Side-chain changes in a minibinder against a bacterial glucosaminidase domain

The target was a bacterial glucosaminidase domain-containing protein.

Target sequence: MLNQPVSSPQKAAQVLSPALQQYEPAFRRAGERYGVDPDLLMAIAIHETGNGTSSAFRNKKNAMGVSPNGGGPRSFETVEAGIDYMARQLARNYLGQGLTTIEAIGKKYAPPGASNDPKGLNSHWVKGVSEYYFQLKA

Starting binder sequence: MSREEELEETLEQLRFIFRSYRIYGPGRSSKFFADVLNRLKKKGKMDMLEEIEKELSPEDRKIFKKLLKIYEEAQRQ

Folding the sequences together gives this model.
Amino acid sequence: MLNQPVSSPQKAAQVLSPALQQYEPAFRRAGERYGVDPDLLMAIAIHETGNGTSSAFRNKKNAMGVSPNGGGPRSFETVEAGIDYMARQLARNYLGQGLTTIEAIGKKYAPPGASNDPKGLNSHWVKGVSEYYFQLKA
Amino acid sequence: MSREEELEETLEQLRFIFRSYRIYGPGRSSKFFADVLNRLKKKGKMDMLEEIEKELSPEDRKIFKKLLKIYEEAQRQ
Repeated sequence: MLNQPVSSPQKAAQVLSPALQQYEPAFRRAGERYGVDPDLLMAIAIHETGNGTSSAFRNKKNAMGVSPNGGGPRSFETVEAGIDYMARQLARNYLGQGLTTIEAIGKKYAPPGASNDPKGLNSHWVKGVSEYYFQLKA
Repeated sequence: MSREEELEETLEQLRFIFRSYRIYGPGRSSKFFADVLNRLKKKGKMDMLEEIEKELSPEDRKIFKKLLKIYEEAQRQ
């Protein structure tokens, strides 16, 4: 799954909202730097932000849904910093641990029934991220 | 940004949200819908909802009304 050719800029522009499209180079640079498929990074961003709609993205520069412990969405100094942070986390704590499928990543990253997810939103993480990932690969 | 440009951006956001609703139901989509409406409310542009509804397909309008009902109930709590 995660060894597919990366999406073209034209495909990414068709899938990403205008708000996220401006950060396409940042997704690709972070993916290159940490050996993470940039289409996975973009798919997570689409899922986590409602394709650039969320207030966490717009107000806290948090494109990747980073929410340490029960404190709510983390603020980043730039959107690029949040993308880079997530790429590093995926490389070190997921891919580097043998969690190389979206399903395996999602079980650890967004476990269903977690206490920080009282509305049950984690149960849709794998389905949502997979949907956007395959749109980028199409 | 002109009002026309803001309307088009808002419609793009809402159409993504409605697609999400069809896949996942109201939970995640209601969260993003509230983000859109709260942004309009903060800007004093809730009157734009009438223009939005007129631009939606009949199918999307049904989802819009369901999400609007959820939003309004959350405002009372």

All structures and effects described here are predictions from models, and none has been checked by experiment.

The first variant carried E12F in the binder's first helix, where the glutamate had only grazed target P18. Computed binding fell sharply relative to the starting design, which remained the baseline. The variant could not be placed reliably on the target, perhaps because this edge of the site had no room for a large ring.

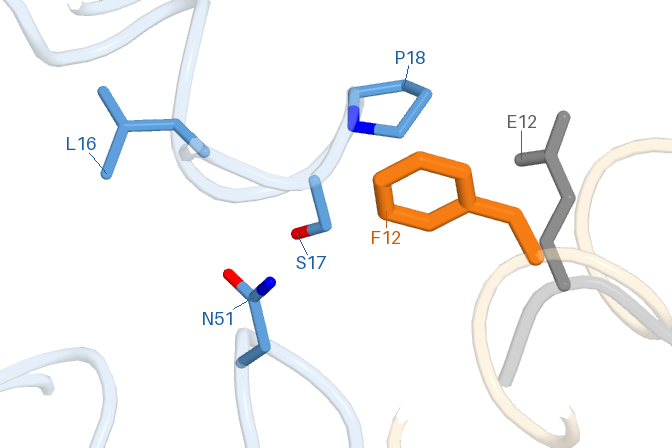
E12F near target L16, S17, P18 and N51, with the old side chain gray, the new one orange and target residues blue. The close-ups each come from a single predicted structure, whose polar contacts are dashed; some don't hold up in repeat predictions, and the text doesn't count them.

F16L/R39L altered two binder helices. F16 had rested against target I46, G50, N51 and Y132, while R39, in the second helix, had hydrogen-bonded to the backbone of target T53 and lain against target R58 despite their like charges. The calculation strongly disfavored the pair. No dependable binding geometry emerged; the shorter leucines may have missed those partners, but their separate effects were unknown.

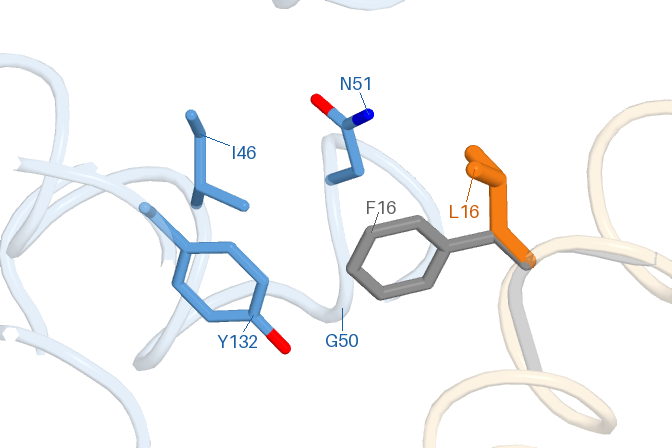
F16L, overlaid on the baseline pose, with target I46, G50, N51 and Y132.

E9D shortened a first-helix side chain that had formed a salt bridge with target R58. The change was predicted to impair binding. It left the binder's placement uncertain, possibly because aspartate, with the same charge but one methylene fewer, could not maintain a bridge this baseline relied on.

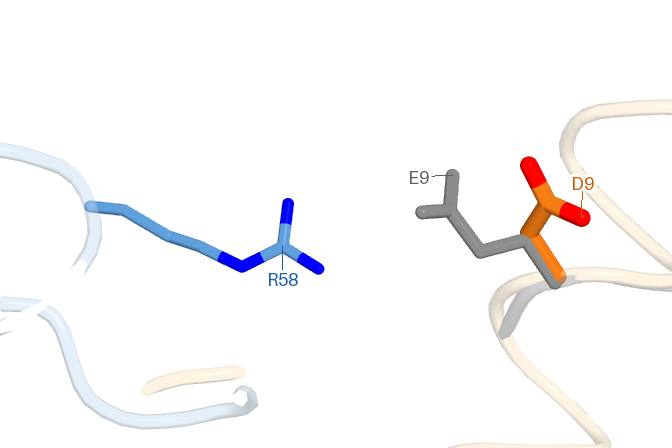
E9D, overlaid on the baseline pose, with target R58.

In R28L/F32S, both changes lay in the second helix. Binder R28 had leaned on target H47 and hydrogen-bonded to its backbone, and binder F32 had covered target E48, T49, G50 and S54. Computed binding went down steeply. The model found no convincing complex, which could reflect loss of the polar contact, the aromatic surface or both.

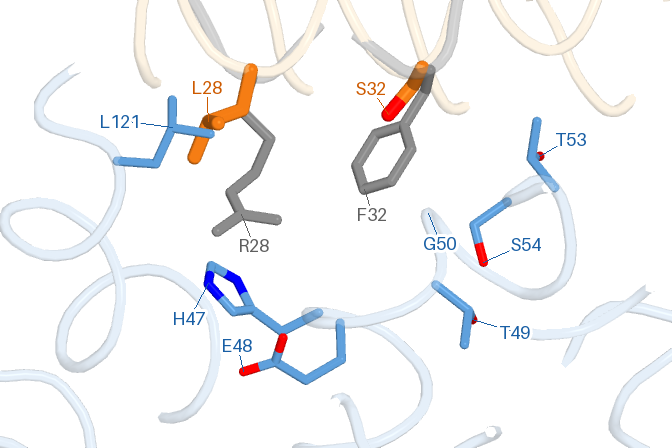
R28L/F32S, overlaid on the baseline pose, with target H47, E48, T49, G50, T53, S54 and L121.

R28K replaced the arginine beside target H47 with another positive residue. This variant was strongly disfavored by the calculation. Its position on the target was unresolved, suggesting that in the starting design charge alone could not replace arginine's reach and hydrogen-bonding capacity.

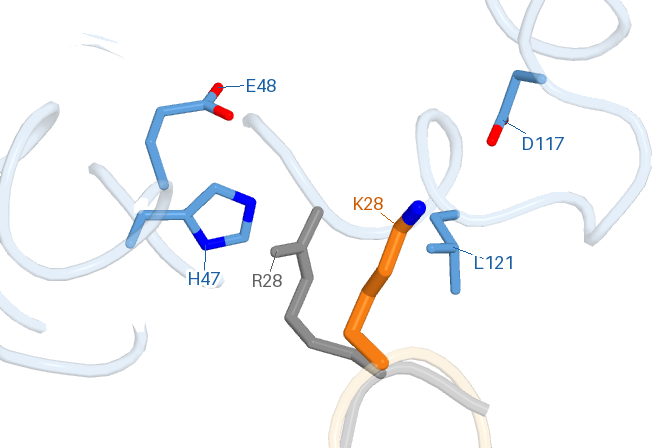
R28K, overlaid on the baseline pose, with target H47, E48, D117 and L121.

F32M exchanged the ring over target E48, T49, G50 and S54 for a flexible nonpolar chain. It was predicted to impair binding severely. No reliable pose was obtained. Because glycine leaves the backbone exposed, this stretch of the target may suit a flat, rigid ring better than methionine.

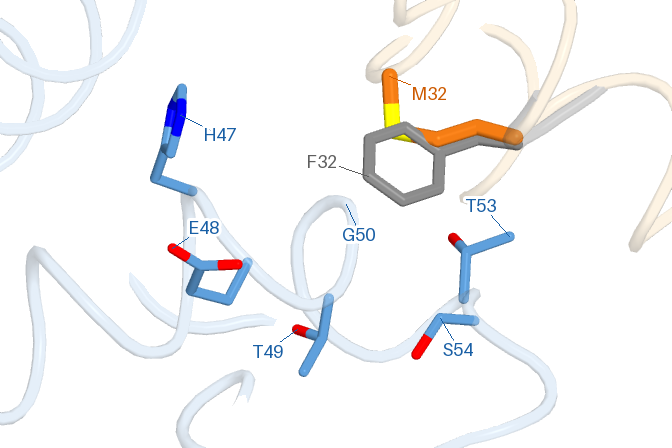
F32M, overlaid on the baseline pose, with target H47, E48, T49, G50, T53 and S54.

Y24I/E55R combined changes in the first and third helices. Binder Y24 had contacted target H124, K127 and G128, with a hydrogen bond to the G128 backbone, whereas binder E55 had no lasting target contact. Computed binding went up, and the variant became the baseline. I24 still met target H124 and K127, and R55 found no steady partner. Neighboring binder I23 gained a backbone hydrogen bond to target K127 and packing against target E131, while binder E9 lost its salt bridge to target R58. The smaller residue at 24 may have let the helix settle differently, although neither change was tried alone.

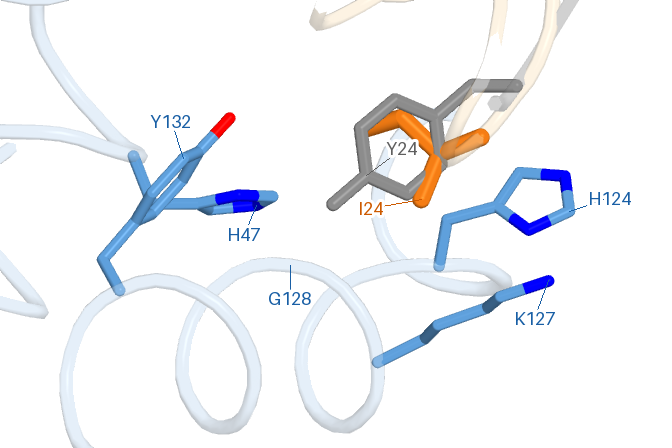
Y24I with target H47, H124, K127, G128 and Y132.

E9D was then made on this baseline, where the glutamate only brushed target R58. This time the calculation favored it, and it was carried forward. D9 made no persistent target contact, but binder Q13 gained a hydrogen bond to target R58. With the salt bridge already gone, shortening residue 9 probably cost little and may have left R58 freer to meet Q13.

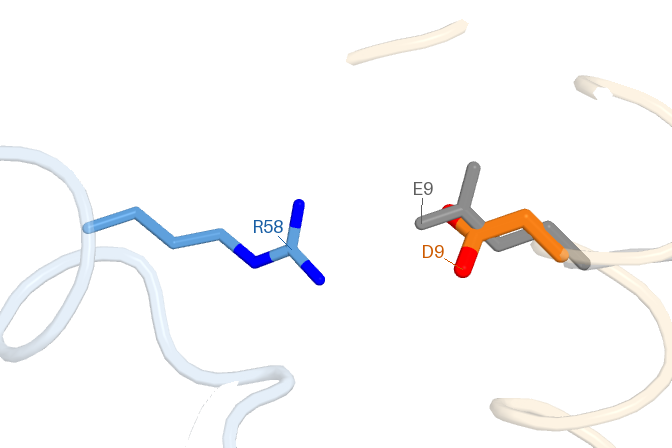
E9D with target R58.

F16Q/R28L replaced the ring against target I46, G50, N51 and Y132 together with the arginine at 28. By now that arginine touched target H47 and L121, hydrogen-bonded to the H47 and E48 backbones, and formed a salt bridge with E48. A large drop in computed binding followed. The complex was poorly defined; a polar amide on a largely nonpolar patch and a leucine beside an acid were both plausible causes.

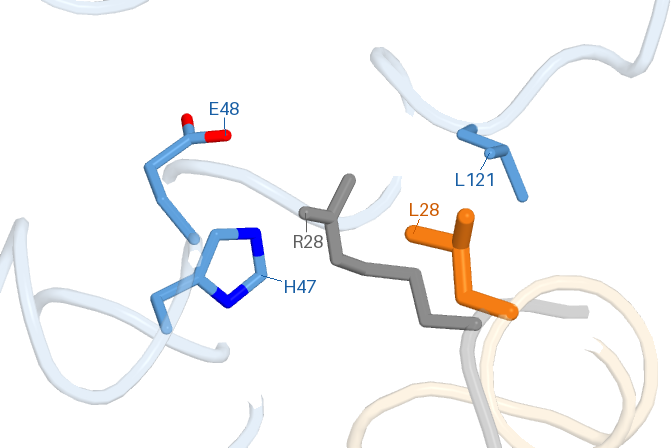
R28L, overlaid on the baseline pose, with target H47, E48 and L121.

Y71W enlarged a fourth-helix residue that had no stable contact with the target. Computed binding was essentially unchanged, and the baseline kept tyrosine. W71 also stayed out of the interface, which probably explained the result, although binder I24 gained a backbone hydrogen bond to target H124.

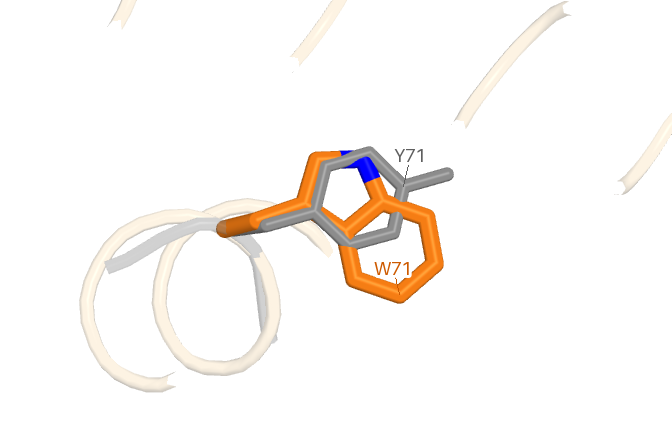
Y71W, with no target residue near enough to be drawn.

D35Y changed a second-helix aspartate that had nestled against target S54 and S55 and hydrogen-bonded to the S55 backbone. The calculation heavily disfavored it. The binder could no longer be positioned with confidence, and tyrosine was probably too bulky to reproduce such a close polar contact.

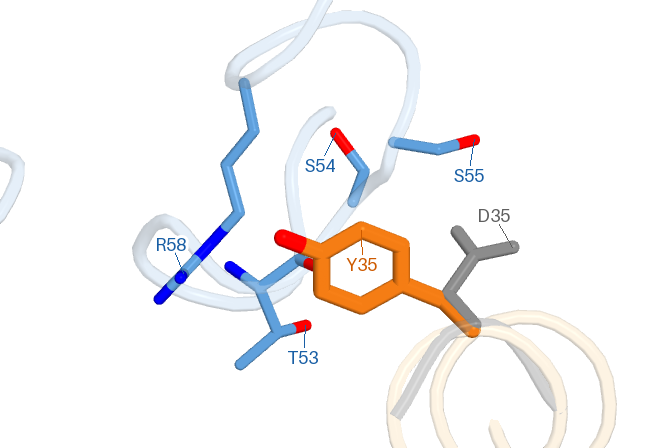
D35Y, overlaid on the baseline pose, with target T53, S54, S55 and R58.

I23L moved the branch point of a first-helix residue that lay against target K127 and E131 and made a backbone hydrogen bond to K127. It was predicted to improve binding greatly and joined the baseline. L23 kept the same contacts, so these did not explain the gain. Leucine's greater preference for helices, or a closer fit against the aliphatic parts of the two target side chains, may have contributed.

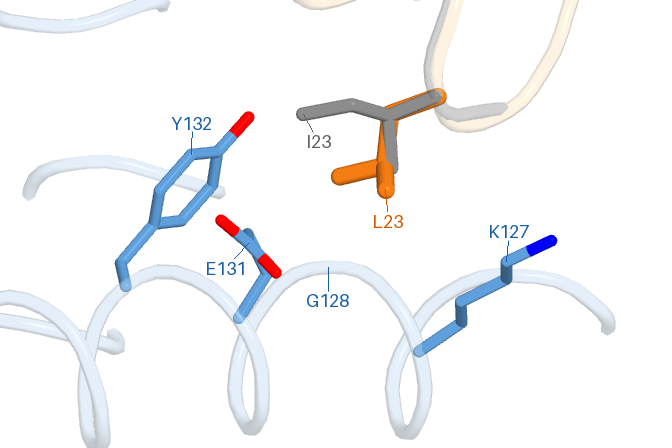
I23L with target K127, G128, E131 and Y132.

G27I added a side chain in the second helix, where glycine had made only glancing contact with target L121. Computed binding went far down. I27 reached target K119 and L121, but binder Q13 lost its packing against target T53. The extra bulk may have shifted the binder, creating local contacts at the expense of the overall fit.

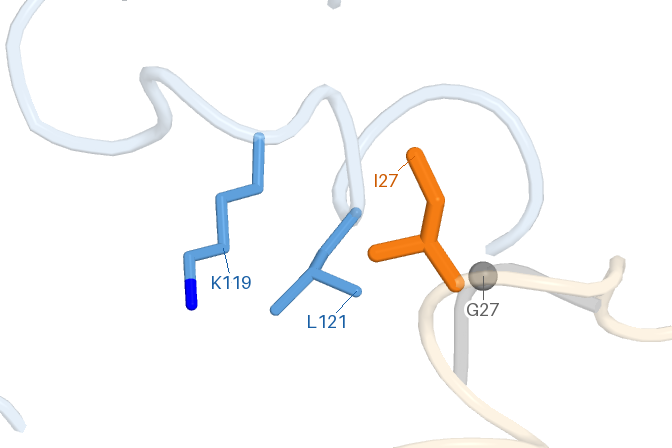
G27I with target K119 and L121.

R39V removed the arginine that bonded to the target T53 backbone and lay alongside the positive target R58. The change was predicted to impair binding substantially. V39 scarcely reached R58, and although binder V36 gained contact with T53, binder R28 lost its hydrogen bond to the target H47 backbone. Arginine's length and hydrogen bonding apparently outweighed any charge repulsion, consistent with the earlier variant containing R39L.

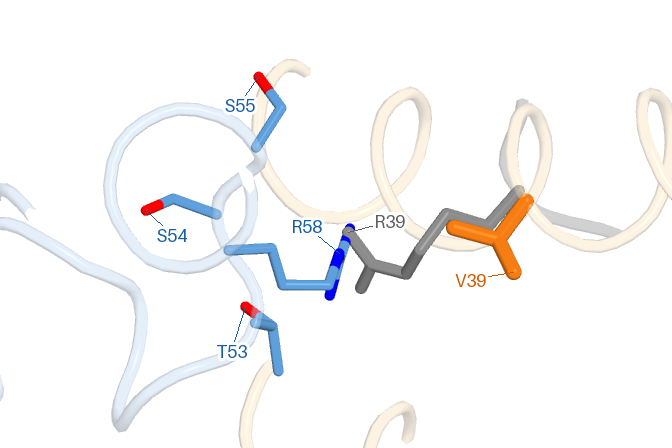
R39V with target T53, S54, S55 and R58.

R28K was made again, now in a baseline whose arginine touched target H47 and L121, formed a salt bridge with E48, and hydrogen-bonded to H47 and to the H47 and E48 backbones. Computed binding stayed about level, and arginine was retained. K28 preserved the H47 packing and the E48 salt bridge but not the other contacts. Given its heavy cost in the starting design, lysine was perhaps tolerated because the intervening changes had made the interface less dependent on arginine.

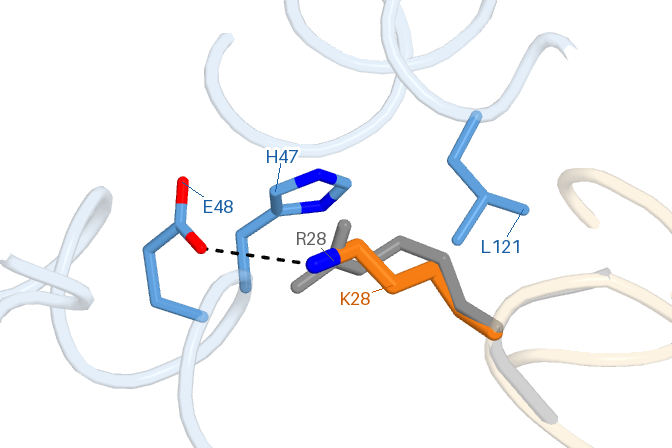
R28K with target H47, E48 and L121.

F16M put a flexible chain in place of the ring seated on target I46, G50, N51 and Y132. The calculation disfavored it by a wide margin. As with the paired changes containing leucine or glutamine here, no trustworthy pose resulted. This single change suggested that the patch needed phenylalanine's broad, rigid shape as well as its hydrophobicity.

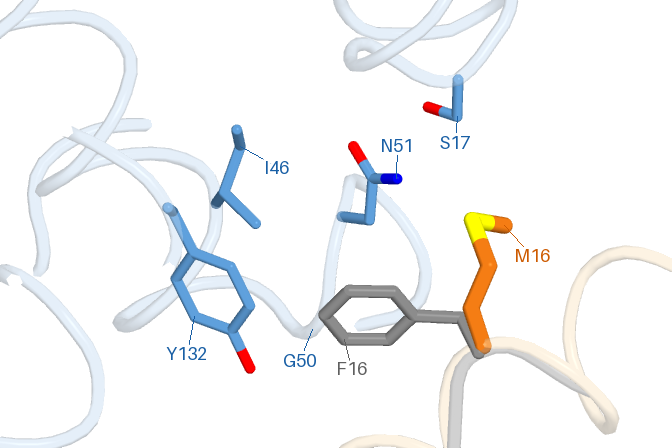
F16M, overlaid on the baseline pose, with target S17, I46, G50, N51 and Y132.

Q13M replaced a first-helix glutamine that rested on target T53. Computed binding dropped markedly. M13 still touched T53, so the contacts offered no clear explanation. An amide may simply suit the polar surroundings of target T53 and R58 better.

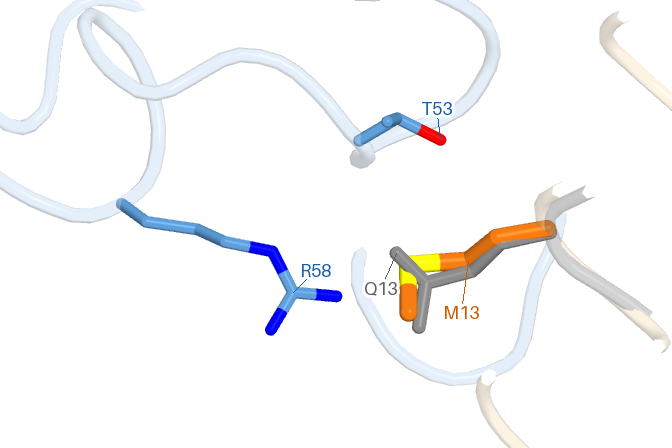
Q13M with target T53 and R58.

L23Y introduced an aromatic ring where leucine had met target K127 and E131. It was predicted to impair binding greatly. Y23 retained both partners and the backbone hydrogen bond to K127, leaving the loss unexplained by contacts. Since isoleucine, leucine and tyrosine shared these partners yet fared very differently, precise shape or helix preference probably mattered.

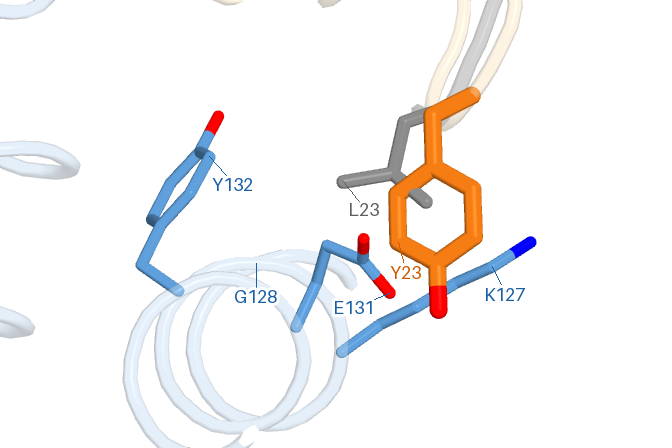
L23Y with target K127, G128, E131 and Y132.

R28Y substituted a neutral ring for the arginine that engaged target H47, E48 and L121. The calculation showed no clear preference, and the baseline stood. Y28 hydrogen-bonded to target H47 and lay against H47, L121 and H124, while the E48 interactions disappeared and binder Q13 lost its contact with target T53. Aromatic packing may have compensated for the missing salt bridge.

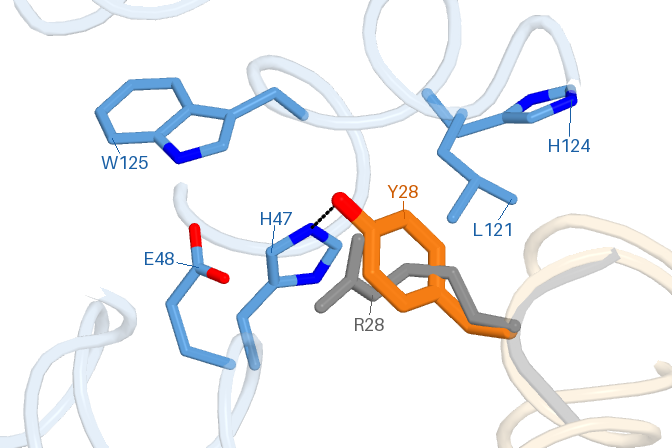
R28Y with target H47, E48, L121, H124 and W125.

The best design overall carried E9D/I23L/Y24I/E55R. It was predicted to bind far better than the starting design, and its interface was modelled with confidence.

Final binder sequence: MSREEELEDTLEQLRFIFRSYRLIGPGRSSKFFADVLNRLKKKGKMDMLEEIEKRLSPEDRKIFKKLLKIYEEAQRQ

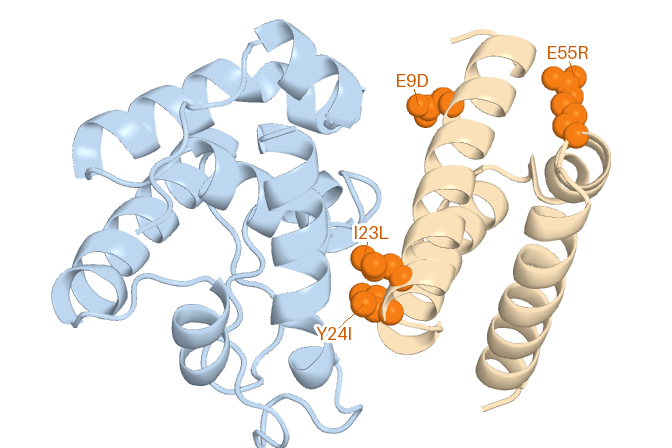
The final complex, with the target pale blue, the binder pale orange and the side chains changed from the start as orange spheres.

Taken together, the predictions favored an interface carried by the binder's first two helices. They called for phenylalanine at binder position 16, against target I46, G50, N51 and Y132, and at 32, against target E48, T49, G50 and S54. Leucine was preferred at 23, beside target K127 and E131. Isoleucine served at 24, beside target H124 and K127, although its benefit was seen only together with E55R.

On the polar side, the calculation favored binder Q13 against target T53, the short D35 at target S54 and S55, and the long R39 reaching the target T53 backbone. Binder position 28 accepted arginine, lysine or tyrosine in the improved design, each touching target H47, whereas the starting design did not tolerate lysine. Aspartate at binder position 9 was favored only after the salt bridge to target R58 had gone. The changes to avoid, according to the predictions, were loss of the ring at binder position 16 or 32, bulky replacements at 12, 23, 27 or 35, methionine at 13 and a short nonpolar side chain at 39.